# Heavy and light chain substitutions against a bacterial helix-turn-helix protein

The target is a helix-turn-helix domain-containing protein from Eubacteriales; the sequence shown may be one domain of it. Domains of this family commonly bind DNA.

Target sequence: MSFGSILKELRKANHITQGELAEFLKVSRPTIAGYETKDKQPDFEKLIKLSEFFNVSIDYLITGDSFGKSNPNLTETNQKIYSDYELEHSLMRQFIKLSYESRVDLIELAKVLQLRDKMHEPNL

The site combines helical residues (E9, L10, A13, N14, E20, E23, F24, F53 and F54) with loop residues (H15, I16, N55, V56, P72 and E76). It therefore offers exposed aromatic rings, several acidic side chains and some polar loop positions.

The binder is an antibody Fv, a heavy and a light variable domain. Numbering is sequential along each chain, not an antibody scheme.

Starting design: VH: QVQLQQSGAELVKPGASVKISCKASGVSITNSFMNWVKQRPGKGLEWIGQILALFDKRNYNGKFKGKATLTADKSSSTAYMQLSSLSSEDSAVYFCAREQIYGKRKWMAYWGQGTSVTVSS VL: DIQMTQTTSSLSASLGDRVTISCRASQDVSNYLNWYQQKPDGTVKLLIYYASNLHSGVPSRFSGSGSGTDYSLTISNLEQEDIATYFCQQDYDLTSTFGGGTKLEIK

The predicted pose of the binder on its target:
Amino acid sequence: MSFGSILKELRKANHITQGELAEFLKVSRPTIAGYETKDKQPDFEKLIKLSEFFNVSIDYLITGDSFGKSNPNLTETNQKIYSDYELEHSLMRQFIKLSYESRVDLIELAKVLQLRDKMHEPNL
Amino acid sequence: QVQLQQSGAELVKPGASVKISCKASGVSITNSFMNWVKQRPGKGLEWIGQILALFDKRNYNGKFKGKATLTADKSSSTAYMQLSSLSSEDSAVYFCAREQIYGKRKWMAYWGQGTSVTVSS
Amino acid sequence: DIQMTQTTSSLSASLGDRVTISCRASQDVSNYLNWYQQKPDGTVKLLIYYASNLHSGVPSRFSGSGSGTDYSLTISNLEQEDIATYFCQQDYDLTSTFGGGTKLEIK
Repeated sequence: MSFGSILKELRKANHITQGELAEFLKVSRPTIAGYETKDKQPDFEKLIKLSEFFNVSIDYLITGDSFGKSNPNLTETNQKIYSDYELEHSLMRQFIKLSYESRVDLIELAKVLQLRDKMHEPNL
Repeated sequence: QVQLQQSGAELVKPGASVKISCKASGVSITNSFMNWVKQRPGKGLEWIGQILALFDKRNYNGKFKGKATLTADKSSSTAYMQLSSLSSEDSAVYFCAREQIYGKRKWMAYWGQGTSVTVSS
Repeated sequence: DIQMTQTTSSLSASLGDRVTISCRASQDVSNYLNWYQQKPDGTVKLLIYYASNLHSGVPSRFSGSGSGTDYSLTISNLEQEDIATYFCQQDYDLTSTFGGGTKLEIK
């Protein structure tokens, strides 16, 4: 399955028009039509918004085949992987709201935390 | 945790209007449908309609078009239902219920406690 | 509108029994069917979503089955706390509809 066909199925099942979805993603309606019929793919920000709104994993949006089910009763292994995706989603939502300067600062903080994590690991 | 708190019981006269509130805590009301359901005494559940504040989108059961008006206030996380031109058939308990979406599937995962409306002369 | 029919409006059963509650749709709803429990105090809770999936925190003695137009809720090992009215609901169509409900009593 393609992203376009999955998006169309999700949109129709939830009774959402292309125009409404365009407003949500802040794109034109022809852009939504391009996603659905022409194998055009949105950027990560839009994928995250779609994943959160429809409550499906990004891998389901892209492939139509879910390594974790789009369903709240995931297995323990799938729940851990899904929880990691939730952390990534949360980070990106906050990151896209930041100024350029603040985004740079956040990246530098992440580098500092990576050094801290290395200090807690025994030398291998 | 998600909790839906509805306004208290209403006693109203025929022909009047009433506005019921449903305040969500632990979640924003913006990105999910808030549903409204009617239950007359000793009867089943009847779906009135839903609102999705994100798109200012409303879907009504045709039976309640012109009777019910759904609104939402994002800043207070509160959904509202106004019932107009009240008659004895509008005497019921009214529930709000927040929808959970998973892909193409949806269900009403969280329910308010209900608001009793009694229409009497 | 899609009509949902629960032909049994009231059931009596004994503790420990297996009870089956039926729901029929006027057209194929493709498993877009949910089950709700309303306790005597009026509290409503989700039990089953998408025909057969158990909602989190619901006891495993509850199960859903069916497809197309015919769906069932089964309660095994009936307990006192299962005294309630059970409603099916379709979410296939834009206008959602509920069954008339089946009231379950313990004799």

Structures and outcomes alike are computed here: better and worse reflect predictions about the interface, not measured affinities. Whether any of these designs really binds is unknown. Each mutant is compared with the reference, the best design so far.

## Y102R and G103L in heavy, D93P in light

The first mutant changes Y to R at position 102 and G to L at position 103, both in heavy CDR-H3, and D to P at position 93 in light CDR-L3. The starting pose is too uncertain to say what the old residues touch.

Of the two, the reference and the triple mutant, the better binder of the target is predicted to be the reference. The mutant's pose is just as unclear, so contacts offer no explanation, and the loss cannot be assigned to any one substitution. The starting design stays the reference.

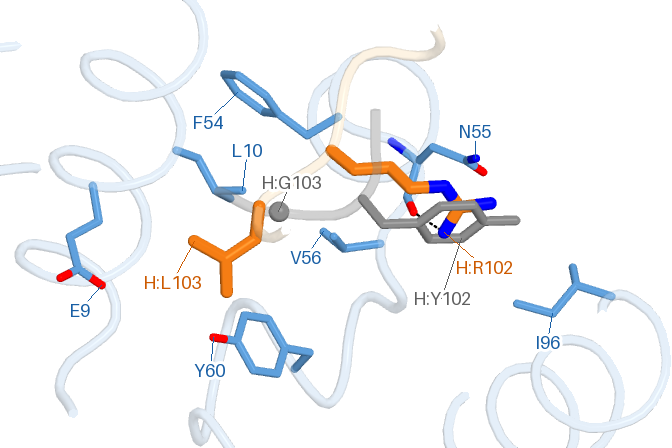
Close-up of Y102R and G103L in the heavy chain, with the old binder laid onto the new pose, near target residues E9, L10, F54 and N55 (old side chains gray, new ones orange, target residues blue). Dashes in these pictures mark polar contacts in a single prediction; some don't hold up in repeat predictions, and the text doesn't count them.

## K57N in heavy

This mutant changes K to N at position 57 in CDR-H2, swapping a long, positively charged side chain for a short neutral one. The contacts of K57 cannot be read in the reference.

Incorporating K57N is predicted to leave affinity about the same. The new pose is no clearer, so the result says little about what either residue does. The reference is unchanged.

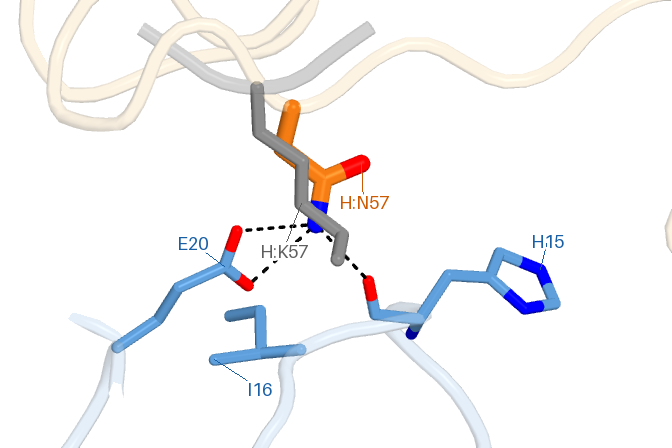
Close-up of K57N in the heavy chain, near target residues H15, I16 and E20.

## T30I and F55I in heavy, L94I in light

Here isoleucine replaces T30 in CDR-H1, F55 in CDR-H2 and light L94 in CDR-L3. What the three old residues touch is again unresolved.

What happens to predicted binding with the three isoleucines is that it goes up, and this mutant becomes the reference. A readable pose now appears: heavy I55 lies against the target's E20 and F24, light I94 sits against H15, and heavy I30 has no steady contact. Apolar contact with F24 may contribute, but the three effects are not separated.

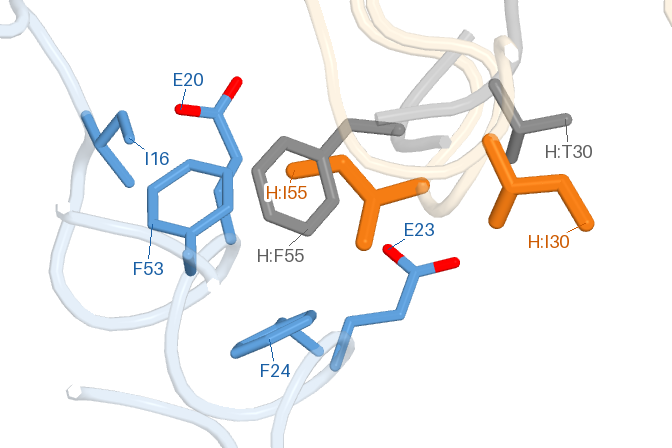
Close-up of T30I and F55I in the heavy chain, near target residues I16, E20, E23, F24 and F53.

## I101K and G103L in heavy

Both substitutions fall in CDR-H3. In the reference, I101 rests on the target's F54 and its backbone hydrogen-bonds to N55. G103 makes two hydrogen bonds through its own backbone, to N14 and to the backbone of F54.

Of the two, the reference and the I101K, G103L mutant, the better binder is predicted to be the reference, by a wide margin. The mutant has no reliable pose. Lysine's charge is probably a poor match for the ring of F54, though the pair leaves the share of each substitution open. The reference stays.

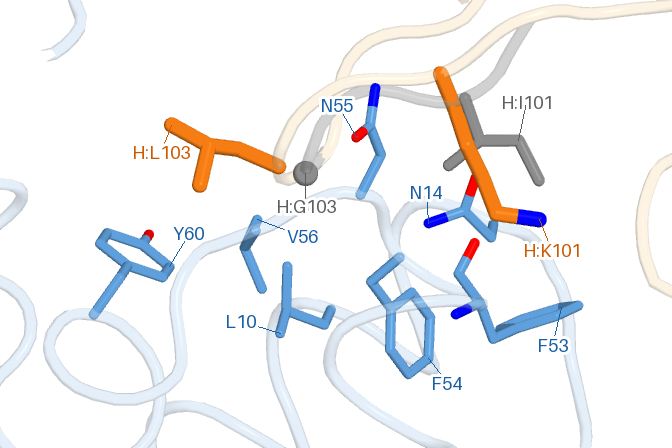
Close-up of I101K and G103L in the heavy chain, with the mutant laid onto the earlier design's pose, near target residues N14, F53, F54 and N55.

## N31S in heavy

This mutant changes N to S at position 31 in CDR-H1. N31 has no steady contact with the target in the reference.

Incorporating N31S is predicted to reduce affinity. The pose becomes unreliable, and since N31 was not touching the target, the contacts do not explain the drop. The reference is kept.

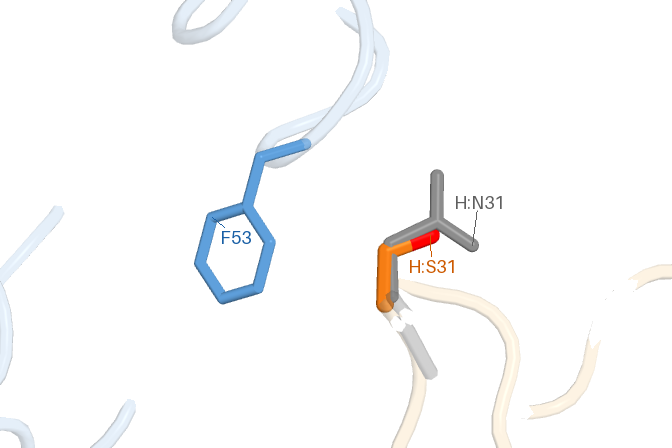
Close-up of N31S in the heavy chain, with the mutant laid onto the earlier design's pose, near target residue F53.

## G103K in heavy

Position 103 is now changed alone, from G to K. As before, the reference glycine contributes backbone hydrogen bonds to the target's N14 and F54.

What happens to predicted binding with G103K is that it goes down sharply. No dependable pose remains. Glycine has no side chain, so the likely problem is that a bulky one leaves too little room for this close backbone contact. The same idea would fit the earlier G103L pairing. The reference does not change.

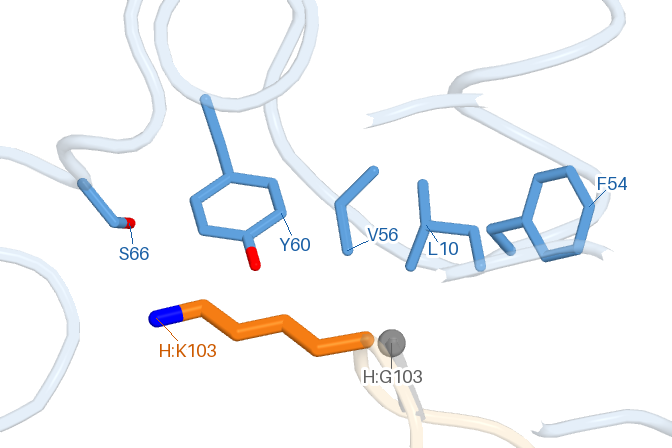
Close-up of G103K in the heavy chain, with the mutant laid onto the earlier design's pose, near target residues L10, F54 and V56.

## Y102Q in heavy, Y92K in light

This mutant changes Y to Q at heavy position 102 and Y to K at light position 92. In the reference, heavy Y102 leans on the target's N55, while light Y92 hydrogen-bonds to H15 through its backbone.

Of the two, the reference and the Y102Q, Y92K mutant, the better binder is predicted to be the mutant, which becomes the new reference. The pose shifts. The side chain of Q102 now hydrogen-bonds to N55, at both its backbone and its side chain, and K92 keeps the backbone bond to H15. Glutamine's polar amide probably suits N55, but the pair does not show which substitution matters more.

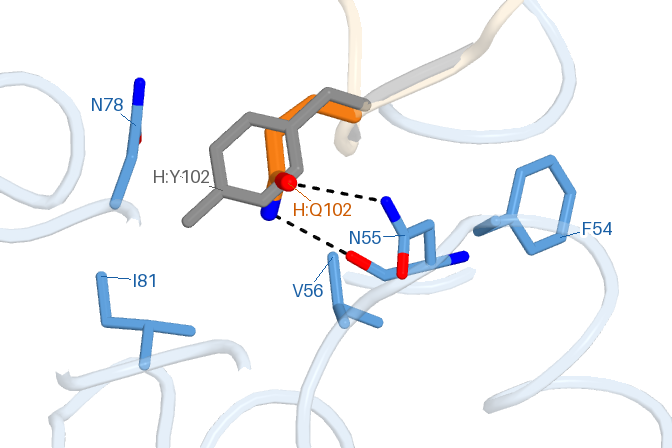
Close-up of Y102Q in the heavy chain, with the old binder laid onto the new pose, near target residues F54, N55 and V56.

## A53P in heavy

This mutant changes A to P at position 53 in CDR-H2. A53 makes no steady contact with the target.

Incorporating A53P is predicted to increase affinity, and the mutant is carried forward as the reference. P53 does not touch the target steadily either, but the pose moves and heavy I101 gains contact with the target's F53. Proline restricts the backbone, so it may help hold the loop in a favorable shape; the contacts alone do not prove this.

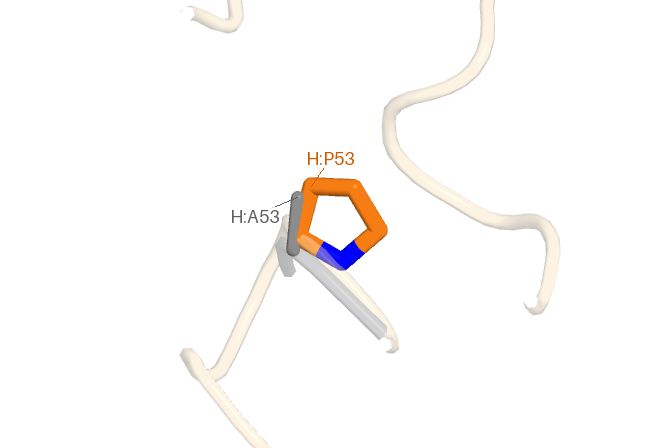
Close-up of A53P in the heavy chain, where no target residue is close enough to be drawn.

## L52M and K104L in heavy

This mutant changes L to M at position 52 in CDR-H2 and K to L at position 104 in CDR-H3. L52 sits against the target's F53. K104 lies along E9, L10 and A13 and forms a salt bridge with E9.

What happens to predicted binding with L52M and K104L is that it falls a long way. M52 still meets F53, and L104 still touches E9, L10 and A13, while heavy Q102 gains contact and hydrogen bonds with N55. The salt bridge is gone, and leaving E9 without its charged partner is the likeliest cost, although L52M is not ruled out. The reference holds.

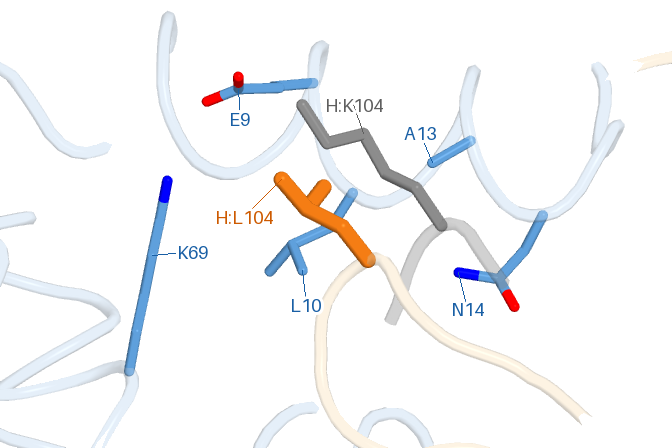
Close-up of K104L in the heavy chain, near target residues E9, L10, A13 and N14.

## Y49R in light

This mutant changes Y to R at position 49, in the light chain framework. Y49 has no steady contact with the target.

Of the two, the reference and the Y49R mutant, the better binder is predicted to be the mutant, and it takes over as the reference. R49 makes no steady contact either. The pose shifts, and the side chain of heavy Q102 regains its hydrogen bonds to N55. The added positive charge may help at longer range near an acidic residue such as the target's E76, but no direct contact shows it.

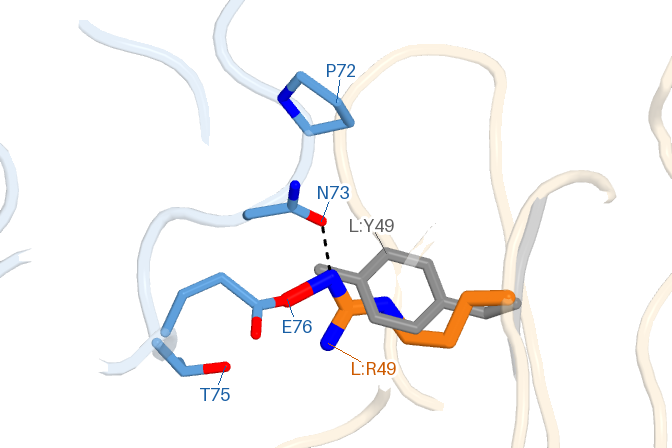
Close-up of Y49R in the light chain, with the old binder laid onto the new pose, near target residues P72, N73, T75 and E76.

## L54P and Q100I in heavy

This mutant changes L to P at position 54 in CDR-H2 and Q to I at position 100 in CDR-H3. L54 rests on the target's F24; Q100 touches nothing steadily.

Incorporating L54P and Q100I is predicted to leave affinity about the same. P54 keeps the contact with F24, and I100 finds no partner. The pose shifts, costing heavy I101 its contacts with N14 and F53 and heavy Q102 its hydrogen bond to the backbone of N55. Why these losses do not lower the prediction is unclear. The reference remains.

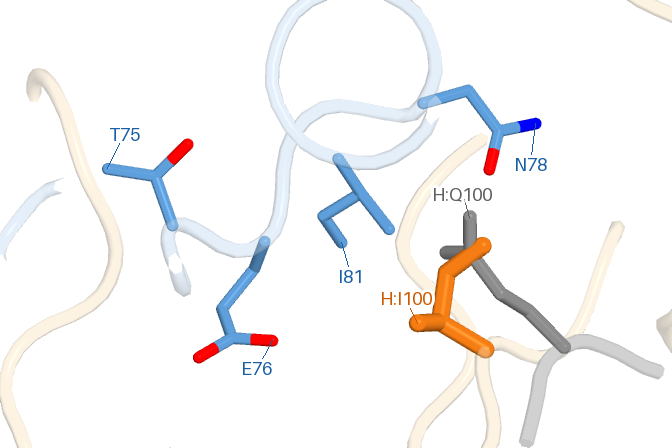
Close-up of Q100I in the heavy chain, near target residues T75, E76, N78 and I81.

## Q100I in heavy, V29I and H55A in light

Q100I returns, joined by V to I at light position 29 in CDR-L1 and H to A at light position 55 in CDR-L2. Heavy Q100 and light V29 have no steady target contact, and light H55 only grazes E76.

What happens to predicted binding with this trio is that it stays about where it was. Heavy I100 brushes N55 and E76, while light I29 and A55 touch nothing steadily. Heavy Q102 loses its side-chain hydrogen bonds to N55 and heavy K104 its contact with L10, so the level result is not explained by contacts. The reference is retained.

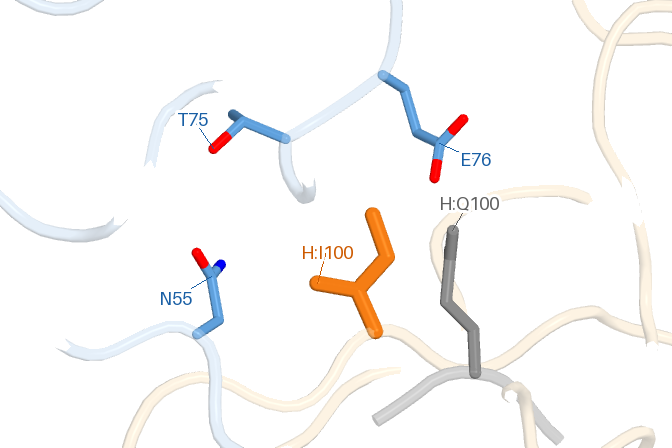
Close-up of Q100I in the heavy chain, near target residues N55, T75 and E76.

## L52A in heavy, L54R and D93S in light

This mutant changes heavy L52 to A, light L54 to R and light D93 to S. Heavy L52 sits against the target's F53; light L54 and D93 have only faint contact, with E76 and H15 respectively.

Of the two, the reference and this triple mutant, the better binder is predicted to be the reference, which stays in place. A52 no longer reaches F53, light R54 touches nothing steadily, and light S93 still just grazes H15. Heavy F33 and I55 gain I16, but I55 loses E20 and E23, and heavy I101 loses N14. Alanine's small size may explain part of the drop, though the light chain changes could share in it.

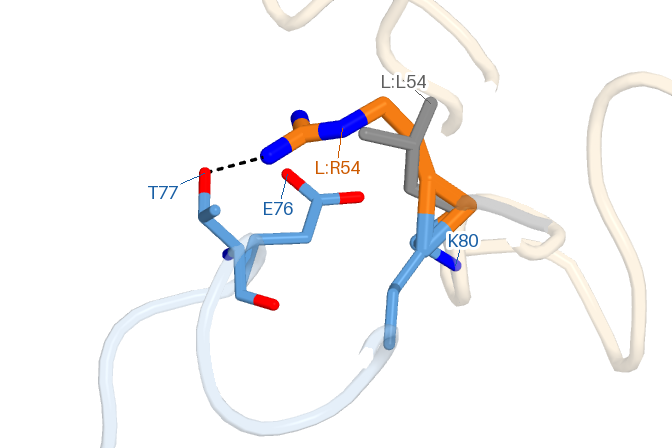
Close-up of L54R in the light chain, with the old binder laid onto the new pose, near target residues E76, T77 and K80.

## I101M in heavy

This mutant changes I to M at position 101 in CDR-H3. I101 lies against the target's N14, F53 and F54, and its backbone hydrogen-bonds to N55.

Incorporating I101M is predicted to reduce affinity. The pose shifts, yet M101 keeps every one of those contacts, so the contact pattern does not account for the loss. One possibility is that methionine, being more flexible than isoleucine, fills the space less well. The reference is unchanged.

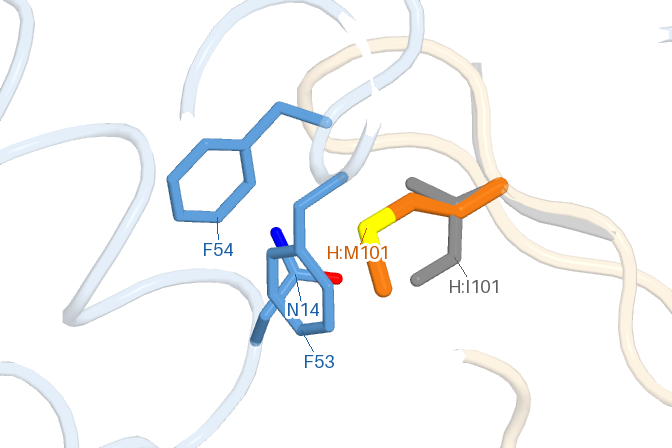
Close-up of I101M in the heavy chain, with the old binder laid onto the new pose, near target residues N14, F53 and F54.

## L52K in heavy

Here L becomes K at position 52 in CDR-H2, with no other change. L52 sits against the target's F53.

What happens to predicted binding with L52K is that it drops steeply. K52 still lies against F53, and heavy L54 and I55 now reach that ring too, while heavy N31 hydrogen-bonds to the backbone of the target's E52. In exchange, I55 leaves E20 and E23, and heavy I101 leaves N14. A charged side chain is probably a poor substitute for leucine beside an aromatic ring. The reference stands.

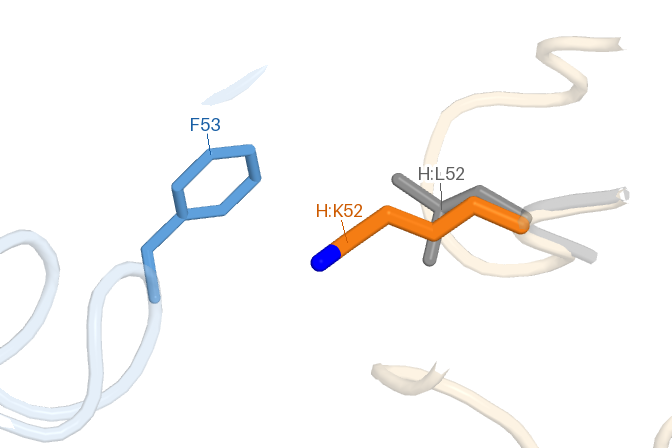
Close-up of L52K in the heavy chain, with the old binder laid onto the new pose, near target residue F53.

## Q100I in heavy

Q to I at position 100 is now tested alone. Q100 makes no steady contact with the target.

Of the two, the reference and the Q100I mutant, the better binder is predicted to be neither. The pose shifts and I100 settles against the target's Y82, but this extra apolar contact brings no predicted gain. The reference is kept.

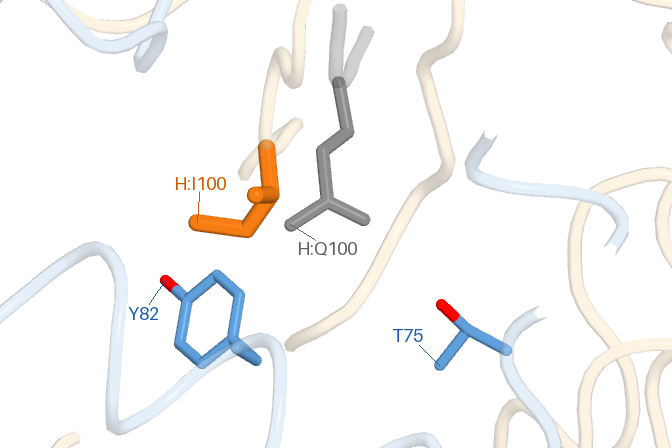
Close-up of Q100I in the heavy chain, near target residues T75 and Y82.

## The best design

The best design overall is the Y49R mutant, which also carries T30I, A53P, F55I and Y102Q in the heavy chain and Y92K and L94I in the light chain. It is predicted to bind far better than the starting design, and its modelled interface is held with moderate confidence.

Final design: VH: QVQLQQSGAELVKPGASVKISCKASGVSIINSFMNWVKQRPGKGLEWIGQILPLIDKRNYNGKFKGKATLTADKSSSTAYMQLSSLSSEDSAVYFCAREQIQGKRKWMAYWGQGTSVTVSS VL: DIQMTQTTSSLSASLGDRVTISCRASQDVSNYLNWYQQKPDGTVKLLIRYASNLHSGVPSRFSGSGSGTDYSLTISNLEQEDIATYFCQQDKDITSTFGGGTKLEIK

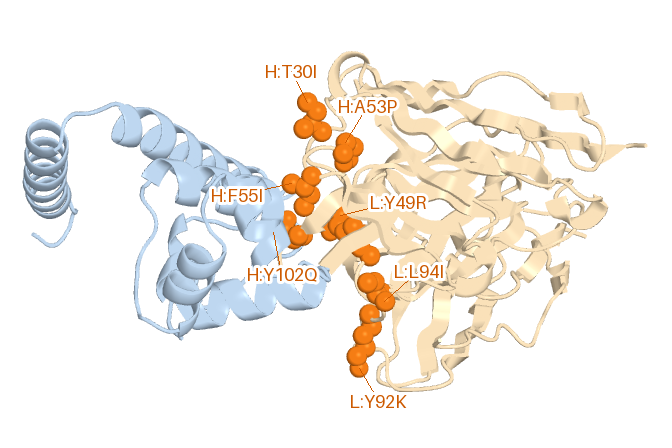
The whole final complex, with the target in pale blue, the binder in pale orange and the side chains that differ from the start as orange spheres.

## What this target wants from a binder

The predictions favor a binder led by the heavy chain, with CDR-H3 at the center. Position 103 should stay glycine: lysine there is costly on its own, and leucine appears only in losing combinations. Position 101 favors isoleucine against N14, F53 and F54; methionine lowers the prediction, and lysine fails in a pair with G103L. Position 104 favors lysine, which joins a salt bridge to E9 with contact along L10 and A13, though its replacement was tested only alongside L52M. Glutamine at 102 suits polar N55, with the credit shared with light Y92K.

In CDR-H2, position 52 favors leucine beside F53. Lysine is strongly disfavored, and alanine and methionine appear only in losing combinations. Isoleucine at 55 meets E20, E23 and F24, but arrived with two other substitutions. K57 forms a salt bridge with E20 in the final model, yet K57N made little difference when the pose was still unclear, so its value remains open.

The light chain plays a smaller part, with K92 and I94 both meeting H15. Some helpful positions touch nothing: proline at heavy 53 and arginine at light 49 each raise the prediction alone, while N31S lowers it. Heavy position 100 tolerates isoleucine without benefit.

In short, the predictions favor apolar side chains against the phenylalanines, positive charge facing E9 and perhaps E20, and a polar partner for N55. They advise against lysine beside F53 and any side chain at heavy position 103.